How can a small helical protein grip a site made mostly of loop, where oily and aromatic side chains sit among amides, positive charges and backbone groups? Covering the nonpolar parts releases water, but any polar group buried with them needs a new partner. The target is an HNH endonuclease signature motif containing protein from Paenibacillaceae. Nothing here is measured in a lab: the structures are computed, and each effect is judged from a model's prediction of the interface.

Target: MVKRDRNKYYDENRRNKKAAAFYHSKEWISIRLTAMIRDNYLCQNCLDVKRFVNADVVDHTLPISLRWDLRLTLNNLRSLCHACHNAKTAEDKRRYE

Starting binder: SDEEEIAKLKEQLKELIKEFNELFEEPEIDEEVQKKIAEIRKKAKKVKEKVESVEPDDEMRELKEMIRKVLELMLVLLEAKQ

The site comprises the target's helical Ile37 and Leu47 and its loop residues Asn40, Tyr41, Leu42, Lys50, Arg51, Phe52 and Asn54. The binder meets it with helices 1 and 3. Each design adds substitutions to the running best, initially the starting binder.

What does L73W do in helix 3? The design is far less likely to bind, by the model. The binder's Leu73 lies against the target's Phe52, whereas the tryptophan version has no dependable placement. The large indole may not fit beside that ring.

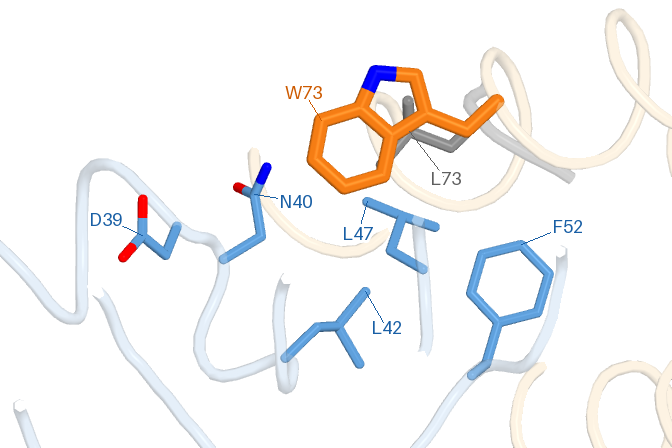
L73W near the target's Leu42, Leu47 and Phe52, with the old side chain gray, the new one orange and target residues blue. Each close-up shows one of several predicted models, with close polar atoms joined by dashes; the text counts only contacts that most of the models share.

How does N21I fare in helix 1? It ranks far worse. The binder's Asn21 hydrogen-bonds to the backbone of the target's Phe52. An isoleucine side chain cannot do this, which may be why the model finds no convincing complex.

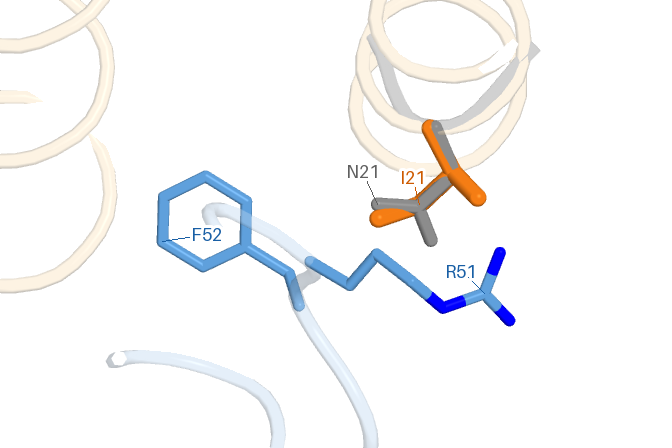
N21I overlaid on the earlier pose, beside the target's Arg51 and Phe52.

And N21M, at the same position? Predicted affinity is lower. The backbone hydrogen bond disappears and the binder sits differently, with its methionine against the target's Thr34 and Arg38. This suggests that the amide helps set the binder's orientation.

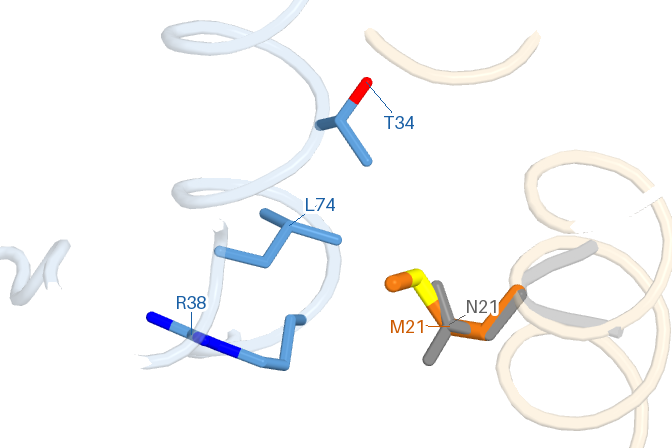
N21M with the old binder overlaid on the new pose, near the target's Thr34 and Arg38.

What follows from K69N in helix 3? The modelled interaction gets stronger, and this becomes the running best. Lysine only rests against the target's Asn40, while asparagine also hydrogen-bonds to it, and the binder's Met66 now touches Asn40 too. Amides both donate and accept hydrogen bonds, so they plausibly make good partners here.

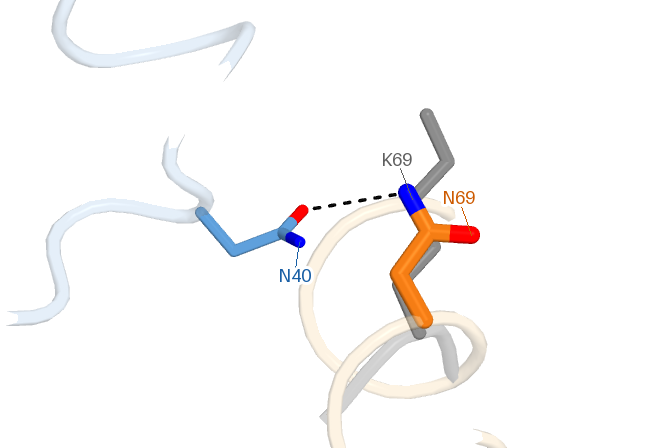
K69N beside the target's Asn40.

What about I17M+N21W+F24Y+L73V? The predicted effect is strongly negative, and no reliable pose emerges. The original residues meet the target's Phe52 or, for the binder's Phe24, the target's Lys50. Losing the binder's Asn21 is a reasonable suspect, but the substitutions cannot be separated.

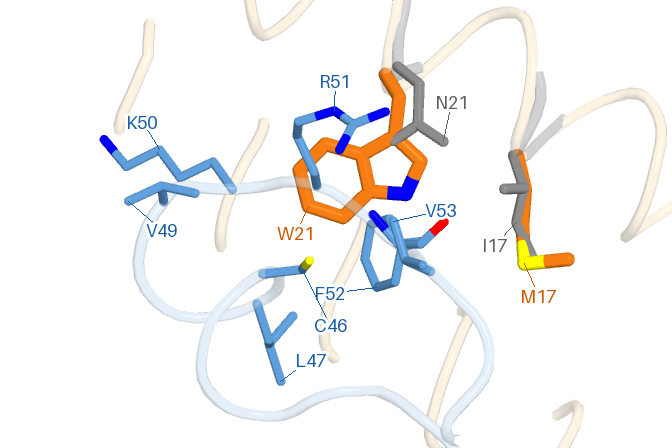
N21W and I17M overlaid on the earlier pose, near the target's Lys50, Arg51 and Phe52.

How does E62A compare? It ranks worse. In the running best, the binder's Glu62 in helix 3 leans on the target's Ile37 and hydrogen-bonds to its Tyr41. Alanine keeps no lasting contact, probably because it lacks both the reach and the polar tip.

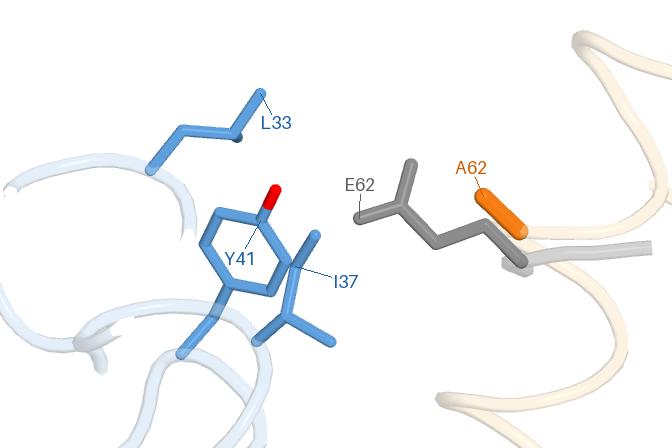
E62A near the target's Leu33, Ile37 and Tyr41.

What happens with N69E? Predicted affinity is much lower. The binder's Asn69 packs and hydrogen-bonds with the target's Asn40, but glutamate only grazes it. A longer, charged group that cannot donate a hydrogen bond seems a poor substitute.

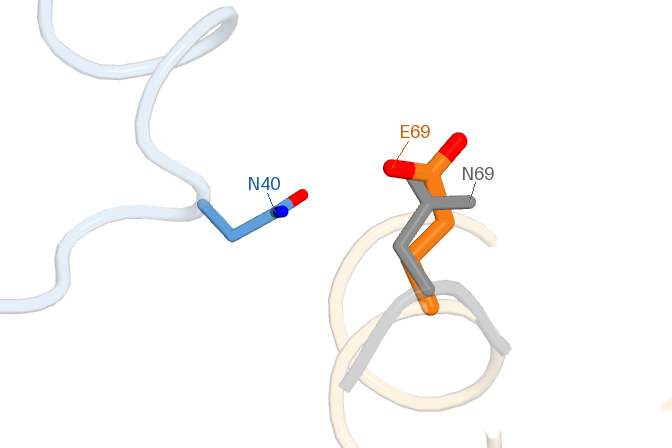
N69E beside the target's Asn40.

Where does M66R+L77F lead? The design is more likely to bind, by the model, and both substitutions join the running best. In helix 3, Arg66 keeps methionine's contact with the target's Asn40 and extends to its Tyr41. The binder's Phe77 keeps leucine's contacts with the target's Lys50 and Phe52 and adds Leu47. Broader coverage could explain the gain, though either substitution might be responsible.

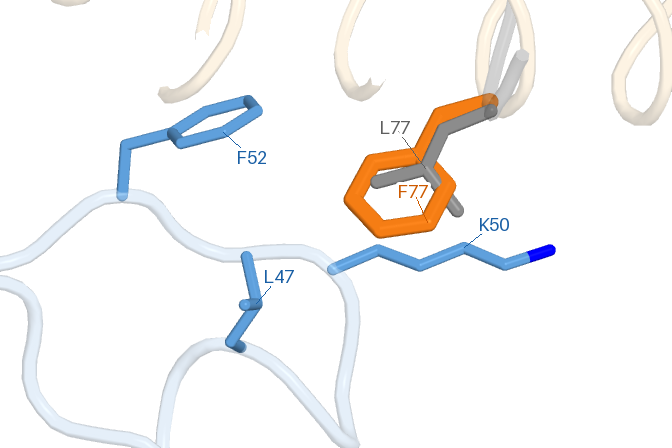
L77F with the target's Leu47, Lys50 and Phe52.

What is the effect of V70F? The modelled interaction gets much weaker. The binder's Val70 in helix 3 touches the target's Phe52, and with phenylalanine the placement becomes uncertain. A rigid ring may be awkward to accommodate there.

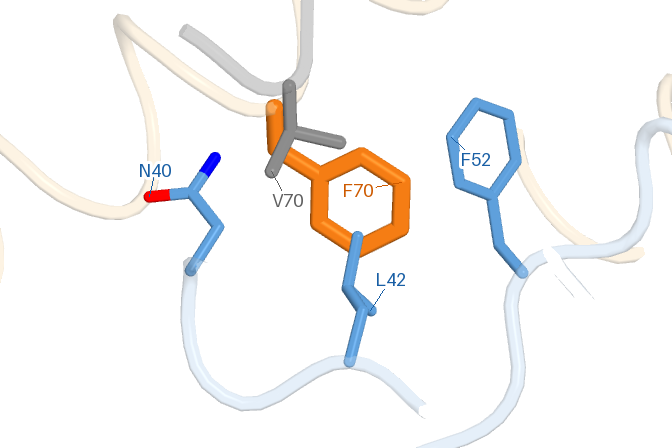
V70F near the target's Asn40, Leu42 and Phe52.

What does I17M do alone? Predicted affinity is about the same, so the running best stands. Methionine takes over isoleucine's contact with the target's Phe52 from helix 1, apparently an even trade of nonpolar side chains. The binder's Asn21 newly touches the target's Arg51, and its Val70 the target's Leu42, without evident benefit.

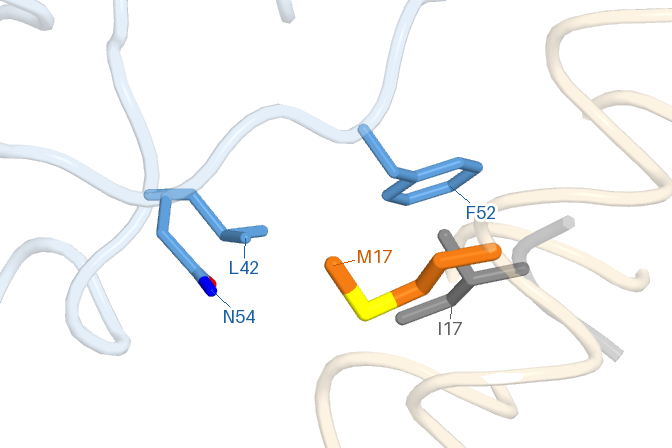
I17M near the target's Leu42, Phe52 and Asn54.

How about V70D? It ranks far worse, with no trustworthy pose. Aspartate would put a negative charge where valine meets the target's Phe52, and its short side chain probably cannot carry that charge out to water or a partner.

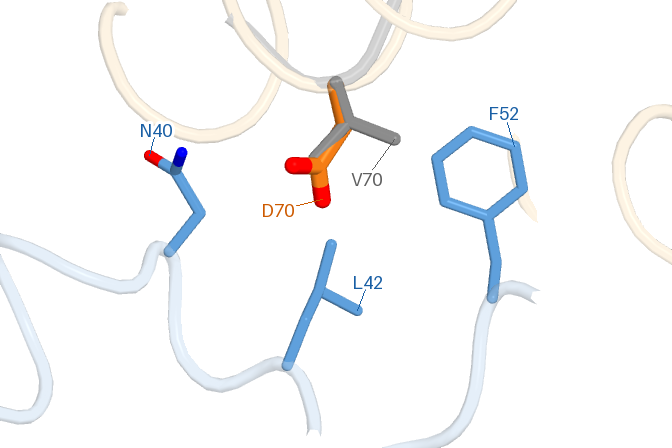
V70D overlaid on the earlier pose, near the target's Asn40, Leu42 and Phe52.

What comes of E3D+L13A+A44V+L73R? Binding is far less likely, by the model. Binder positions 3 and 13 in helix 1 and 44 in helix 2 have no stable target contact before or after. The binder's Arg73 meets the target's Leu47 and Phe52 as leucine does, while its Glu62 loses the target's Ile37. These contacts hardly explain so large a drop; the new charge or altered packing within the binder might contribute.

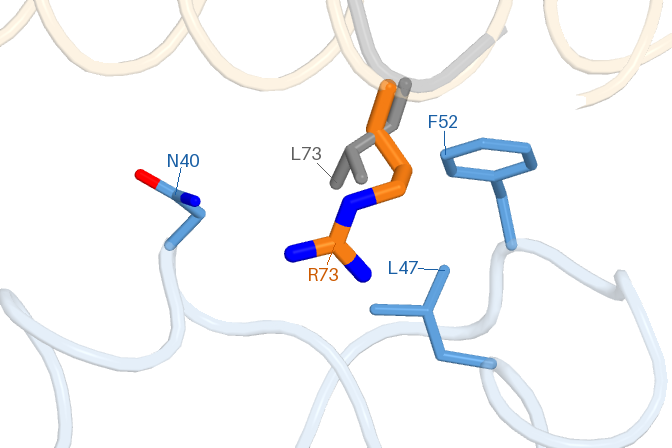
L73R near the target's Asn40, Leu47 and Phe52.

How does I17A+F24Y+R66Q+V70M perform? The predicted effect is negative. Alanine nearly loses isoleucine's contact with the target's Phe52, and glutamine keeps the target's Tyr41 but gives up Asn40. Tyrosine still rests on the target's Lys50, and methionine adds its Leu42 to Phe52. The shortened side chains may cost more than methionine supplies.

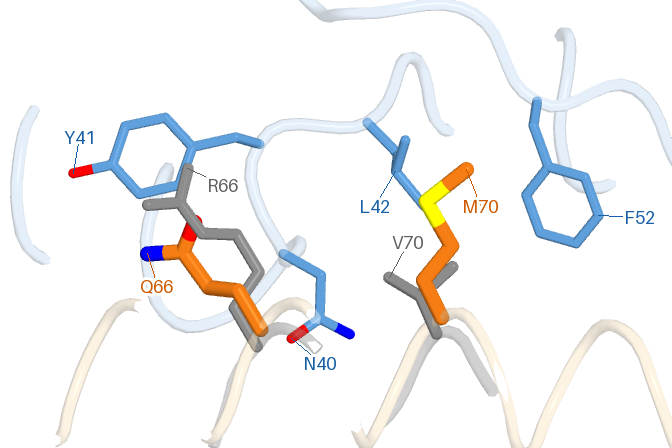
V70M and R66Q near the target's Asn40, Tyr41, Leu42 and Phe52.

What about E62V+R66L+F77L+A80L? The modelled interaction gets much weaker, and the pose shifts. Valine only brushes the target's Ile37, which the binder's Leu66 now touches along with the target's Asn40 and Tyr41. The binder's Leu77 loses the target's Leu47, and its Leu80, further along helix 3, loses alanine's faint contact with the target's Lys50. Simply making this face more aliphatic does not appear to suit the site.

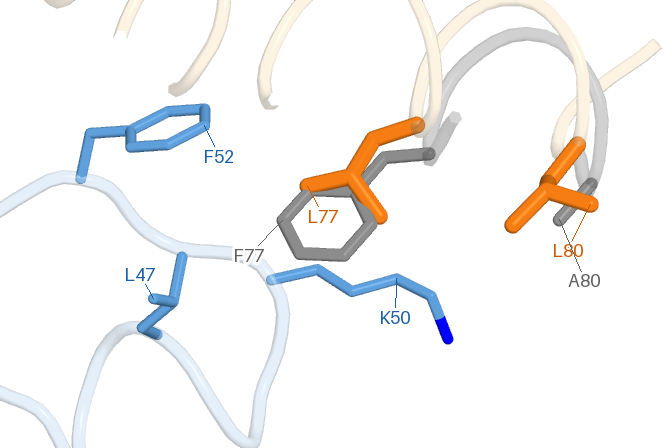
F77L and A80L near the target's Leu47, Lys50 and Phe52.

What does V70R change? It ranks about the same and is not carried forward. Arginine gives up valine's contact with the target's Phe52, lies along its Leu42, and hydrogen-bonds to its Asn54 and the backbone of Asn40 and Tyr41. Unlike aspartate, it can reach polar partners, which may just repay the lost packing and the cost of shedding water.

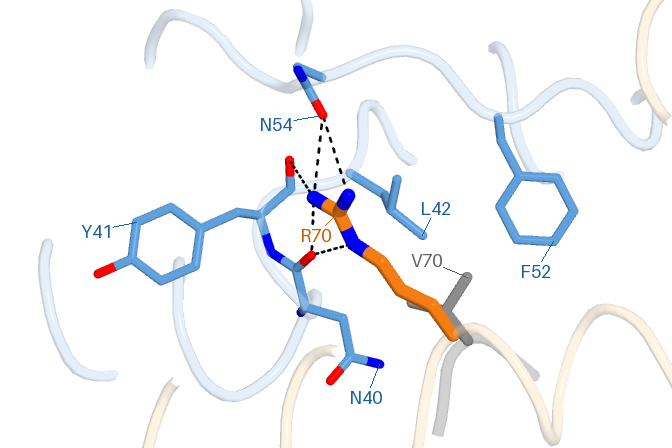
V70R with the target's Asn40, Tyr41, Leu42, Phe52 and Asn54.

How does F24Y+R66K+M74V+F77Y turn out? Predicted affinity is much lower. Lysine keeps the target's Tyr41 but not Asn40. The tyrosines retain the phenylalanines' partners, and valine in helix 3 still meets the target's Phe52. So little change leaves the drop largely unexplained, though unpaired hydroxyls or looser packing are possibilities.

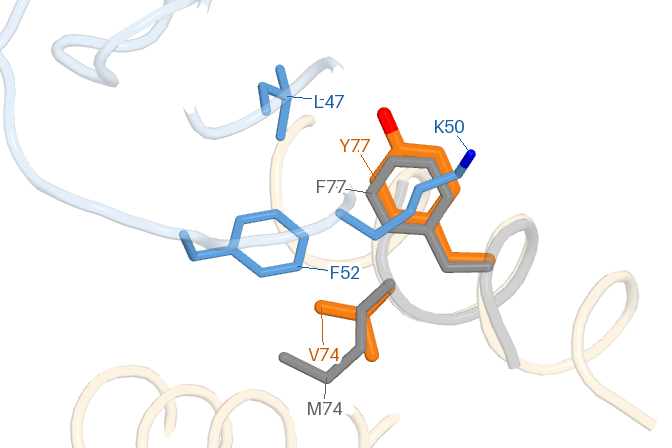
F77Y and M74V near the target's Leu47, Lys50 and Phe52.

And F20L+F24N+E62R+A80G? It ranks far worse. In helix 1, leucine stays on the target's Phe52, while asparagine trades packing against the target's Lys50 for a hydrogen bond to its backbone. The binder's Arg62 leaves the target's Ile37 and skims Leu33, and glycine loses the light touch on Lys50. The binder's Arg66 gains hydrogen bonds to the target's Asn54 and Asn40 backbone, but these apparently cannot offset lost packing or a helix loosened by glycine.

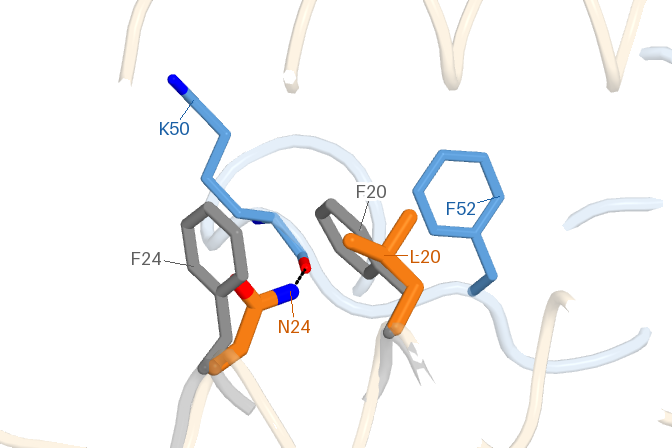
F20L and F24N near the target's Lys50 and Phe52.

What results from I17M+F20T+V70I+L73K? The predicted effect is positive, and the whole set enters the running best. Methionine, threonine and lysine all stay on the target's Phe52, though lysine gives up leucine's contact with the target's Leu47. Isoleucine extends valine's reach from Phe52 to the target's Asn40 and Leu42, and the binder's Asn21 now also packs against Phe52. The side chains may fit together better around that ring. I17M alone makes little difference, and none of the others is isolated.

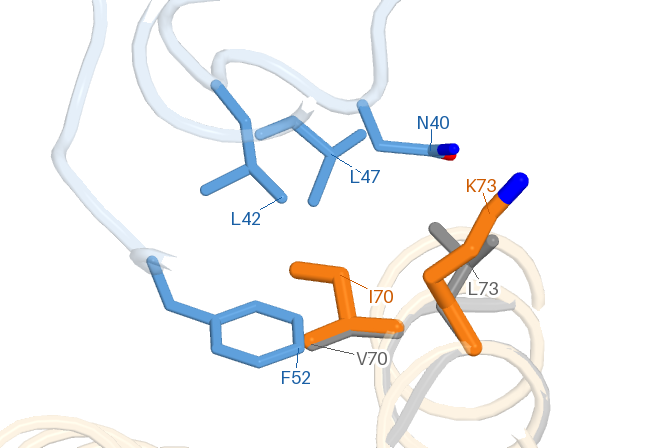
V70I and L73K near the target's Asn40, Leu42, Leu47 and Phe52.

What does N21W+R66W do? The design is far less likely to bind, by the model, which cannot place it with confidence. The substitutions replace the binder's Asn21, hydrogen-bonded to the target's Phe52 backbone, and its Arg66, which lies on the target's Asn40 and Tyr41. Either bulky indole could be disruptive.

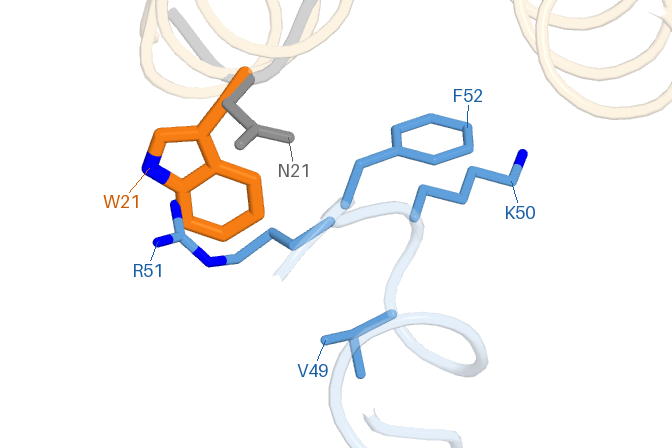
N21W overlaid on the earlier pose, near the target's Lys50, Arg51 and Phe52.

The best design overall carries I17M+F20T+M66R+K69N+V70I+L73K+L77F. It ranks far better than the start, and its predicted interface is confident.

Final binder: SDEEEIAKLKEQLKELMKETNELFEEPEIDEEVQKKIAEIRKKAKKVKEKVESVEPDDEMRELKERIRNILEKMLVFLEAKQ

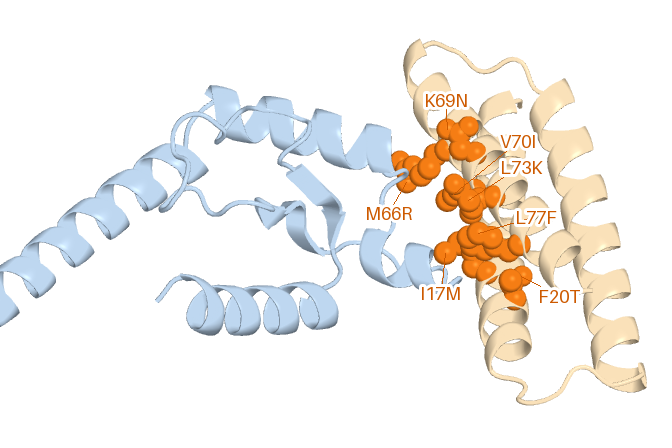
The final complex, with the target pale blue, the binder pale orange and side chains that differ from the start as orange spheres.

The predictions favor enclosing the target's Phe52 with flexible or modestly sized side chains, here the binder's Met17, Thr20, Ile70, Lys73 and Met74, while Asn21 hydrogen-bonds to that residue's backbone. Every design replacing Asn21 ranks worse. Next to this cluster, the binder's Phe24 and Phe77 cover the target's Lys50, with Phe77 also reaching Leu47 and Phe52. The binder's Glu25 forms a salt bridge with the target's Arg51, though it is never varied.

On the other side, the predictions favor an amide at binder position 69 for the target's Asn40, and long polar side chains such as Arg66 and Glu62 to reach the target's Tyr41 and Ile37. They disfavor tryptophan at binder position 73, phenylalanine or aspartate at 70, glutamate at 69 and alanine at 62. Extra hydrogen bonds do not reliably raise predicted affinity when packing is surrendered for them.